Mutations in a minibinder against Fusobacterium TnpV

The target was the TnpV protein of Fusobacterium, or possibly a single domain of it.

Target sequence: MKKEILAGKEYIVENGLYYPVNKECIFEKMGGAYRLVEIDKEYNVEVLVPDIEFEDIDNSKLNSIGRARLKYLQDYDKDKYLVFIATGELMSHLLSIQEEAEQMRENMLPSMKKEWGLTEQLKIDDQMKWVGLMNNLEATIKEIIFKELVYV

The starting binder, a miniprotein of 89 residues: SRISRLIERLAELLEEAIESRPPEEAEGLRRFLEILKKQNPEDVAELIGGGVIIRDPDKEPPEEELSEDHRRARRIVETIEEIKEEARR

A model of the two together, with the target as the first chain:
Amino acid sequence: MKKEILAGKEYIVENGLYYPVNKECIFEKMGGAYRLVEIDKEYNVEVLVPDIEFEDIDNSKLNSIGRARLKYLQDYDKDKYLVFIATGELMSHLLSIQEEAEQMRENMLPSMKKEWGLTEQLKIDDQMKWVGLMNNLEATIKEIIFKELVYV
Amino acid sequence: SRISRLIERLAELLEEAIESRPPEEAEGLRRFLEILKKQNPEDVAELIGGGVIIRDPDKEPPEEELSEDHRRARRIVETIEEIKEEARR
């Protein structure tokens, strides 16, 4: 185990990566490390820069749920967002939220249709009422999904 | 915001530093620039705020002896220090 002190702060050094001993932010507490970047050789200026490999987010694979989850993380849960970025798990997390949302919708839809009286007979008897109730049901399901999966 | 302006200034300085040296010597600078460009400025400030600047103040040359590369390095350090100070508020 190699230790170095840089500008009054202690680091454990492994394979060119600097791990702070005293962890002060979520990136560091989750095991994040730094690399030295030389700014000026003659002036002896070096900066420790977070060692992060940013993944490219493929927007073509994101639906409205995935995009909403991403925006929520960026705007309202920056600690969790930074963890996903630092671990390279952001895209896989967004896709898993999309899959969970679809599964949740599929699980809720049959029982809620029964509870709300959305039958084939109602569709025949009063098509406009059936459409209105169906639209309200879909909106209710979406609100539940957002509360349970997106805004957490 | 002030952090956004500082991050933008830092990115410009890093781009100039990258262009002023052989490509094989600029990899660390390109990684640093990527961090600045991929994130919201406040997120970047938090990541940089934990970073450390290492310099030898006893080896600083007089102003009239600085090359353009060294003047840029000084401005880079100053901008990082301003970002770190702003992030503590």
């Amino acid at each position: 185990m190699k230790k170095e002190i840089l500008a009054g702060k202690e680091y454990i050094v492994e394979n060119g990566l600097y791990y702070p001993v005293n962890k002060e932010c979520i990136f560091e507490k989750m095991g994040g490390a730094y690399r030295l970047v030389e700014i000026d050789k003659e002036y002896n200026v070096e900066v420790l820069v977070p060692d992060i490999e940013f993944e490219d987010i493929d927007n073509s694979k994101l639906n409205s749920i995935g995009r909403a989850r991403l925006k929520y993380l960026q705007d309202y849960d920056k600690d969790k967002y930074l963890v996903f970025i630092a671990t390279g798990e952001l895209m896989s997390h967004l896709l898993s939220i999309q899959e969970e949302a679809e599964q949740m919708r599929e699980n809720m839809l049959p029982s809620m249709k029964k509870e709300w009286g959305l039958t084939e007979q109602l569709k025949i008897d009063d098509q406009m009422k059936w459409v209105g109730l169906m639209n309200n049901l879909e909106a209710t399901i979406k609100e539940i999904i957002f509360k349970e999966l997106v805004y957490v | 915001s002030r952090i956004s302006r500082l991050i933008e200034r830092l990115a410009e300085l890093l781009e100039e530093a990258i262009e002023s040296r052989p490509p094989e010597e600029a990899e660390g600078l390109r990684r640093f620039l990527e961090i600045l460009k991929k994130q919201n400025p406040e997120d970047v400030a938090e990541l940089i705020g934990g970073g450390v600047i290492i310099r030898d103040p006893d080896k600083e040359p007089p102003e009239e002896e600085l090359s353009e590369d060294h003047r840029r390095a000084r401005r880079i350090v100053e901008t990082i220090e301003e970002i770190k100070e702003e992030a503590r508020r």

The site ran along the target's strands and loops from Val37 to Asp56, and took in Leu6, Phe27 and a helical face bearing Lys78 and Leu82. The binder's strand paired with the backbone of target Glu46 and Leu48, and its second, third and fourth helices met the surrounding surface. All structures and binding effects described here were predicted by computation, and none was measured. Each design was made from and compared with the working design, meaning the best one so far.

1. Gln39Tyr/Gly51Ile/Ile54Lys changed two loop positions and a strand position of the starting binder. Gln39 had rested on target Phe54, Gly51 had grazed target Tyr34 and Leu48, and Ile54 had lain against target Leu6 and Glu46. The combination was expected to help, and it became the working design. Tyr39 reached target Tyr81 and Ile85 as well as Phe54, Ile51 covered the target from Val47 to Pro50, and Lys54 added a salt bridge to target Glu46. Greater burial of nonpolar surface was a plausible cause, although no single mutation could be credited.

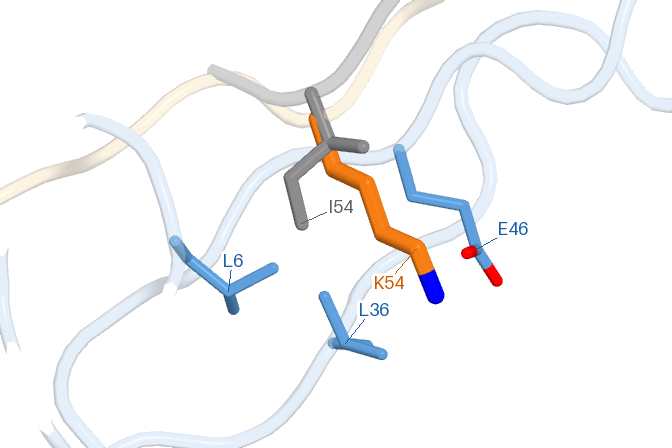
Ile54Lys, with the old side chain in gray, the new one in orange, and target Leu6, Leu36 and Glu46 in blue. These views use one predicted model apiece and draw its polar contacts as dashes; the description keeps to bonds found in a majority of the models.

2. Phe32Glu replaced a ring in the binder's second helix that had leaned on target Val49. It was expected to hurt greatly and was discarded. Glu32 still touched Val49 and formed a salt bridge with target Arg35, but binder Ile35 and Leu47 lost target Pro50, and Leu47 also left target Phe27. The new ion pair probably could not repay the cost of placing a carboxylate against a nonpolar patch.

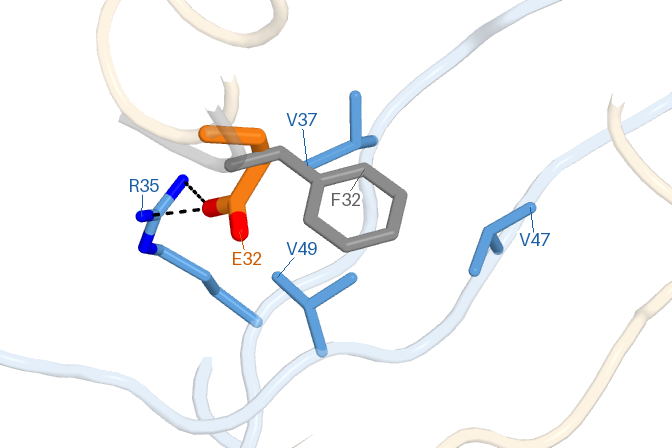
Phe32Glu beside target Arg35, Val37, Val47 and Val49.

3. Ile51Tyr/Lys59Met/Pro61Leu altered the loops flanking the binder's strand. Ile51 had spanned target Val47 to Pro50, while Pro61 had sat on target Tyr43 and Lys59 had brushed it. These mutations were expected to hurt and were not kept. Tyr51 lay against target Tyr34 and Leu48, giving up Val47, Val49 and Pro50. Met59 reached target Val45, and Leu61 scarcely met target Tyr43. Uncovering the nonpolar stretch may have been the main cost, though the three effects were not separated.

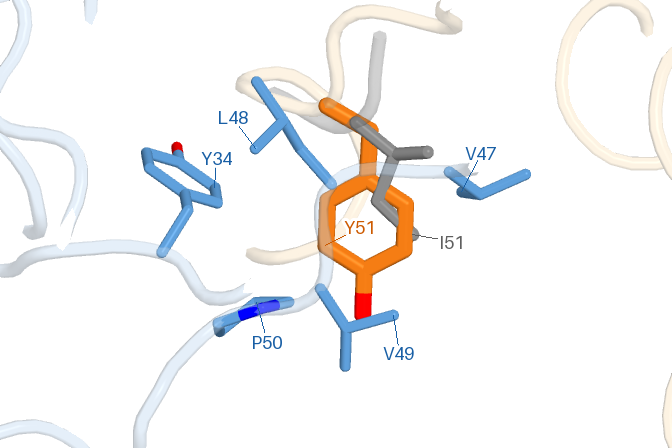
Ile51Tyr with target Tyr34 and the stretch from Val47 to Pro50.

4. Lys59Gln removed the charge from a binder loop residue that had only skimmed target Tyr43. Little change in binding was expected, and the working design stood. Gln59 made equally faint contact with target Tyr43 and Asn44, which suggested a position too peripheral to matter much.

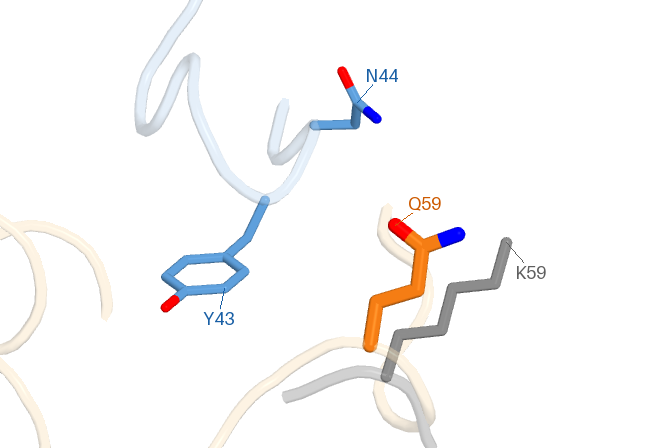
Lys59Gln near target Tyr43 and Asn44.

5. Lys38Arg/Leu66Lys/Ile76Leu involved three separate parts of the binder. Lys38, in the second helix, had touched target Phe54 and paired with Asp56; loop residue Leu66 had met target Tyr43; and Ile76, in the fourth helix, had met target Ile39. The set was expected neither to help nor to hurt and was left behind. Arg38 kept the Phe54 contact without the salt bridge, Lys66 had no stable partner, and Leu76 stayed on Ile39. The lost contacts were apparently minor, or were offset by new ones such as binder Lys54 with target Glu4 and Leu36.

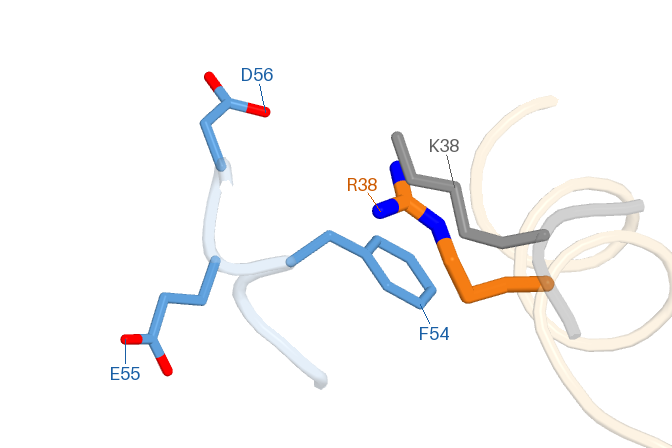
Lys38Arg alongside target Phe54, Glu55 and Asp56.

6. Phe32Leu exchanged the binder's ring on target Val49 for an aliphatic side chain. Binding was expected to stay about the same, so Phe32 remained. Leu32 held on to Val49, although binder Leu29 slipped off target Val37. Set beside the glutamate of design 2, this implied that nonpolar character mattered more here than aromaticity.

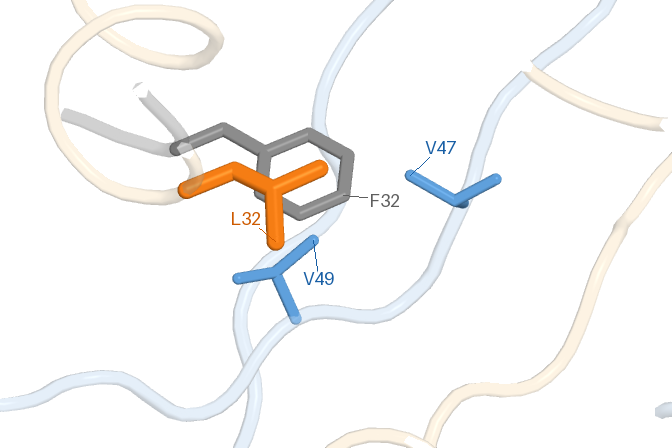
Phe32Leu with target Val47 and Val49.

7. In Phe32Tyr/Asn40Leu/Ile76Leu, the outgoing Phe32 and Ile76 had rested on target Val49 and Ile39 respectively, and loop residue Asn40 had lightly touched target Gln74. The design was expected to hurt binding severely and was dropped. Tyr32 contacted target Val49 and Pro50, Leu40 made no lasting contact, and Leu76 only grazed target Val47. As in design 2, binder Leu47 lost target Phe27 and Pro50. Since Ile76Leu had been tolerated in design 5, the likelier causes were a hydroxyl in a nonpolar patch or the loss of an asparagine that may have shaped its loop.

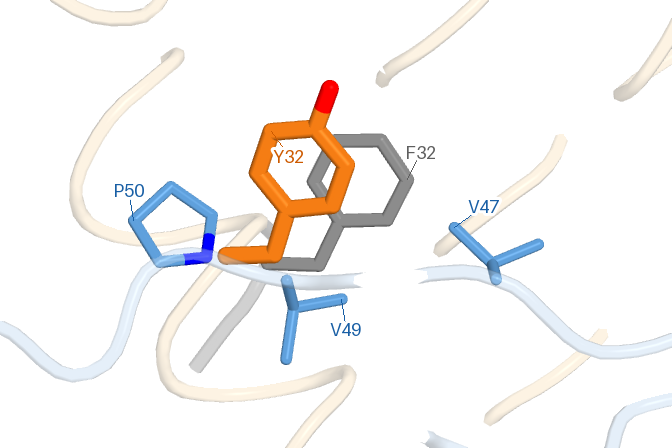
Phe32Tyr next to target Val47, Val49 and Pro50.

8. Asp43Ile changed a residue of the binder's third helix that had lain against target Lys78 and Tyr81. This mutation was expected to help and was carried into the working design. Ile43 kept both neighbors and added target Leu82. Elsewhere, binder Ile35 gained target Ile52, and binder Glu46 no longer sat near the like charge of target Asp79. Despite the charge on Lys78, this face of the target seemed to favor a hydrocarbon partner for its ring, its leucine and the lysine's methylene groups.

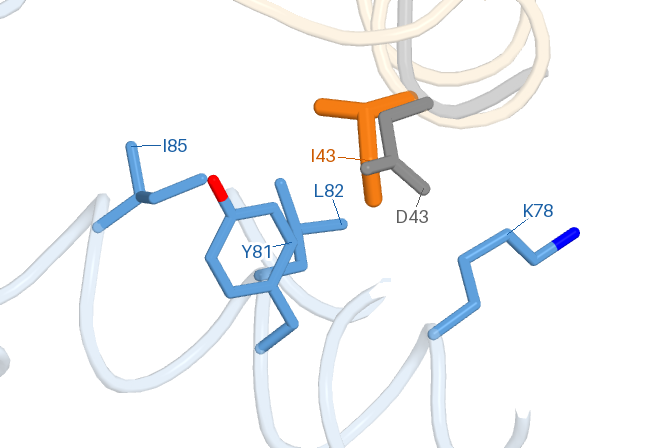
Asp43Ile facing target Lys78, Tyr81, Leu82 and Ile85.

9. Arg74Met fell in the binder's fourth helix, where the arginine had made no consistent contact with the target. No appreciable effect was expected, and the mutation was not adopted. Met74 did reach target Val45, but a flexible side chain at the margin may have buried too little surface to count.

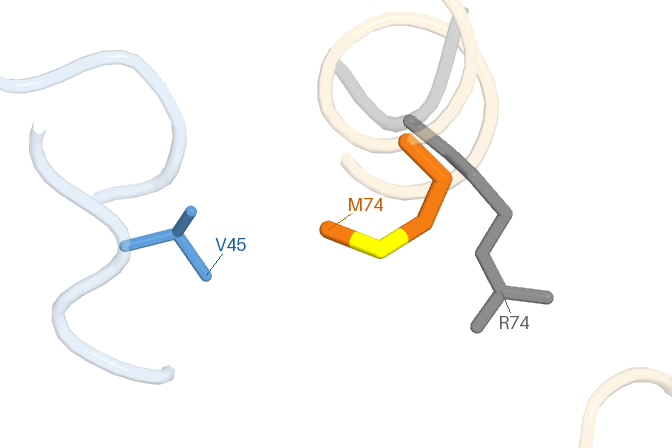
Arg74Met and target Val45.

10. Glu34Met replaced a residue of the binder's second helix that had leaned on target Phe54. The exchange was expected to be neutral, and Glu34 stayed. Met34 made the same contact, so the glutamate's methylene groups had probably supplied what the ring needed from this position.

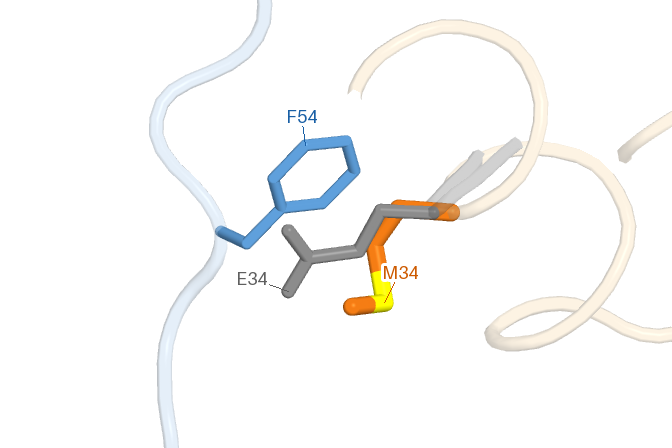
Glu34Met beside target Phe54.

11. Pro61Trp put an indole in the binder loop where proline had sat on target Tyr43. Expected binding hardly moved, leaving the working design as it was. Trp61 spread over target Asp40, Tyr43 and Val45 and hydrogen-bonded to Asp40. However, binder His70 stopped packing against Asp40 and binder Glu60 left Tyr43, so the larger residue may simply have traded old contacts for new ones.

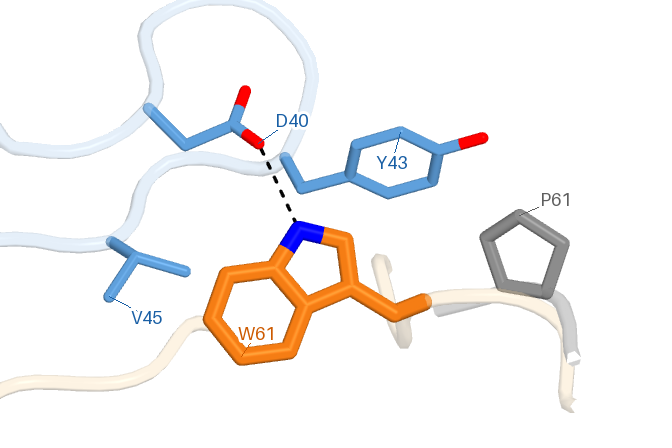
Pro61Trp among target Asp40, Tyr43 and Val45.

12. Lys54Leu returned to the binder's strand, where the lysine had touched target Leu6 and formed both a salt bridge and a backbone hydrogen bond with target Glu46. It was expected to make little difference and was not retained. Leu54 preserved the packing and the backbone bond. The salt bridge thus appeared dispensable, hinting that the gain in design 1 owed more to binder positions 39 or 51.

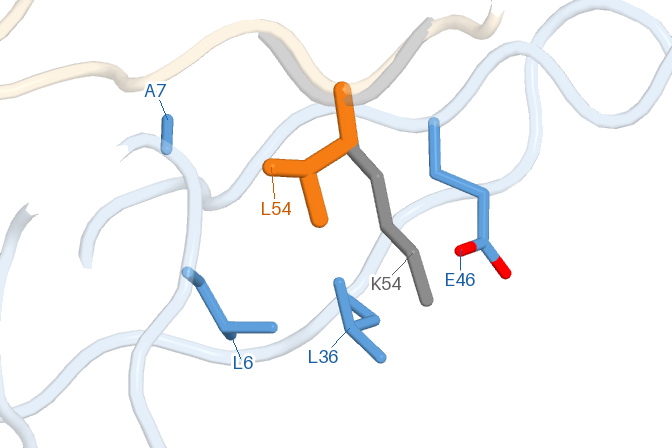
Lys54Leu with target Leu6, Ala7, Leu36 and Glu46.

13. Arg21Leu removed a binder loop side chain that had hydrogen-bonded to the backbone of target Ile39. Neither help nor harm was expected, and Arg21 was kept. Leu21 found no steady partner on the target. The bond was probably worth little, as is common where water can take its place.

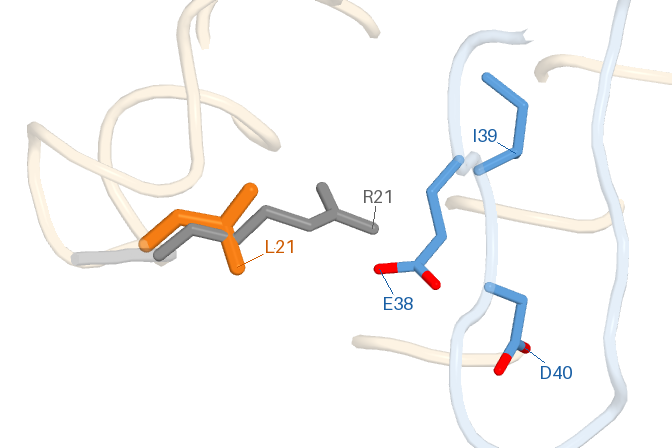
Arg21Leu near target Glu38, Ile39 and Asp40.

14. Leu29Lys/Ile43Thr/Ile53Tyr changed three aliphatic binder residues. Leu29, in the second helix, had touched target Val37; Ile43 had covered target Lys78, Tyr81 and Leu82; and Ile53, in the strand, had met target Val47. Together the mutations were expected to hurt, and they were set aside. Lys29 shifted to target Ile39, Thr43 retained only Tyr81, and Tyr53 remained on Val47. Thinner packing on the target helix fitted the lesson of design 8, but the other two mutations could also have contributed.

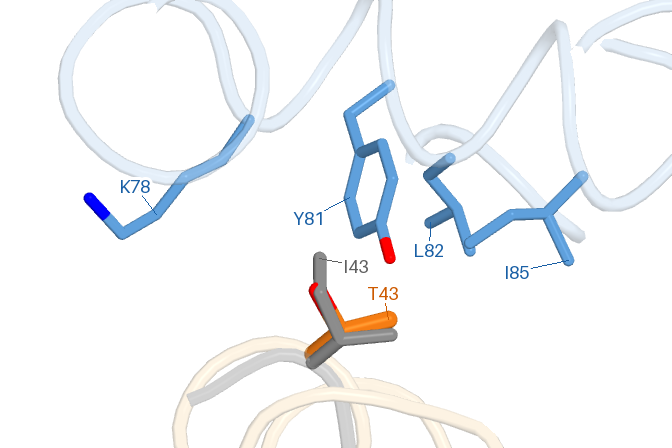
Ile43Thr opposite target Lys78, Tyr81, Leu82 and Ile85.

15. Glu42Ser/Ile51Val/Lys59Arg came next. Binder Glu42 and Lys59 had brushed target Lys78 and Tyr43 respectively, while Ile51 had lain across target Leu48, Val49 and Pro50. Binding was expected to remain much the same, and none of the three was taken up. Ser42 and Arg59 stayed marginal, and Val51 packed only against Val49. A smaller branched side chain therefore seemed adequate at binder position 51, though new contacts made by binder Lys54 may have masked a cost.

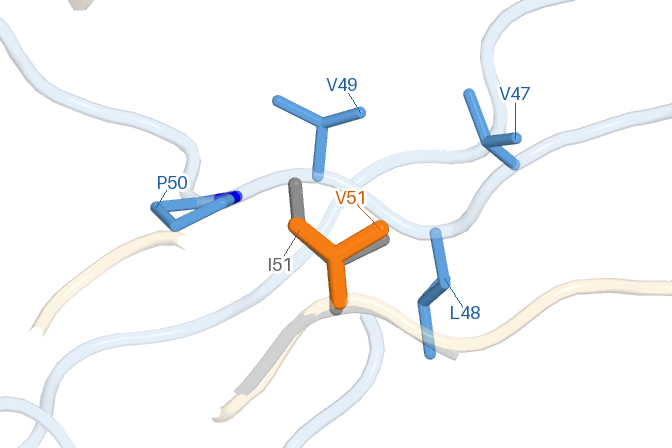
Ile51Val along target Val47, Leu48, Val49 and Pro50.

16. Glu34Asp/Ile43Thr/Gly50Ala lay in the binder's second and third helices. Glu34 had rested on target Phe54 and Ile43 on target Lys78, Tyr81 and Leu82, while Gly50 had just reached target Glu28 and Tyr34. The trio was expected to hurt, so the working design was unchanged. Asp34 kept Phe54 and Ala50 settled against Tyr34, but Thr43 again held only Tyr81. Binder Glu46 also lost a salt bridge to target Lys78 and came near target Asp79. The recurrence pointed to the smaller, more polar threonine, although it was never tested alone.

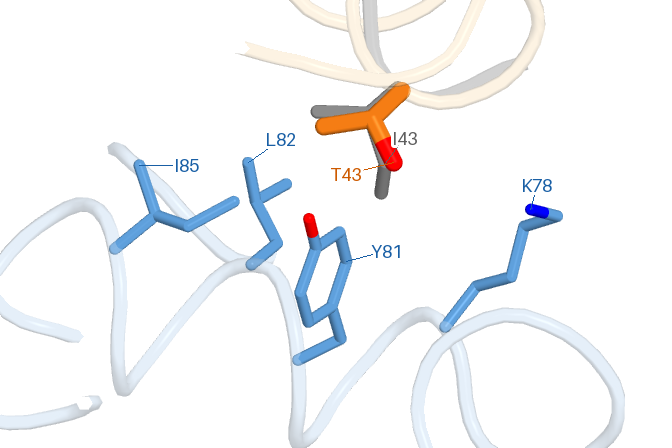
Ile43Thr in this design, with target Lys78, Tyr81, Leu82 and Ile85.

17. In Phe32Met/Tyr39Arg/Glu46Pro, binder Phe32 had touched target Val49, Tyr39 had bridged target Phe54 and Ile85, and binder Glu46 had paired with target Lys78 while resting on Leu82. This design was expected to hurt binding and was rejected. Met32 met target Val37, Val47 and Val49, whereas Arg39 and Pro46 had no persistent contact. Those losses were the likely cause, and proline, which lacks a backbone NH, may also have disturbed the binder's third helix.

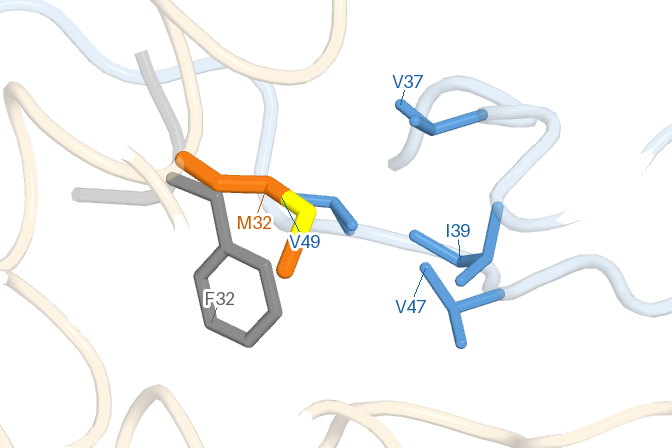
Phe32Met with target Val37, Ile39, Val47 and Val49.

The best overall was design 8, which carried Gln39Tyr/Asp43Ile/Gly51Ile/Ile54Lys. It was predicted to bind far better than the starting binder, and its interface was modelled with confidence.

Final sequence: SRISRLIERLAELLEEAIESRPPEEAEGLRRFLEILKKYNPEIVAELIGGIVIKRDPDKEPPEEELSEDHRRARRIVETIEEIKEEARR

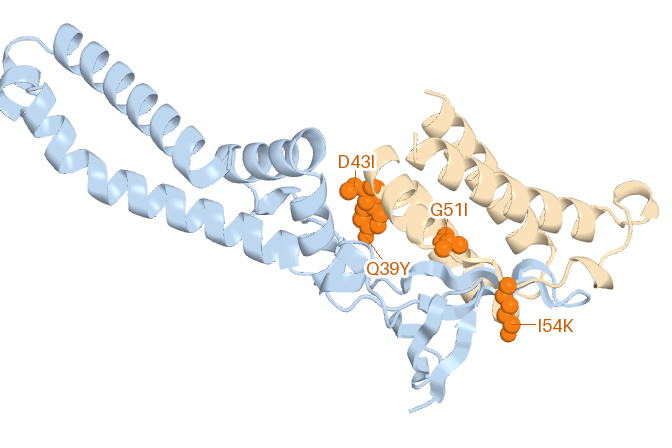
The final complex, with the target in pale blue, the binder in pale orange, and side chains that differ from the start as orange spheres.

The predictions favored a binder that paired its strand with the backbone of target Glu46 and Leu48 and covered the nonpolar surface nearby. The clearest preference was for isoleucine at binder position 43, against target Lys78, Tyr81 and Leu82. Position 32 called for a nonpolar residue such as phenylalanine or leucine on target Val49. Evidence from combined mutations also supported tyrosine at position 39, between target Phe54 and Ile85, and isoleucine or valine at position 51, on target Val49. Position 54 accepted lysine or leucine with the backbone pairing intact.

The predictions disfavored glutamate at binder position 32 and, less certainly, tyrosine at 32 or 51, threonine at 43, arginine at 39, leucine at 40 and proline at 46. Both of the largest setbacks parted binder Leu47 from target Phe27, which marked that contact as one to preserve. Single mutations at binder positions 21, 34, 59, 61 and 74 made little difference, so predicted binding appeared to depend more on well-fitted nonpolar packing than on extra contacts or salt bridges at the rim.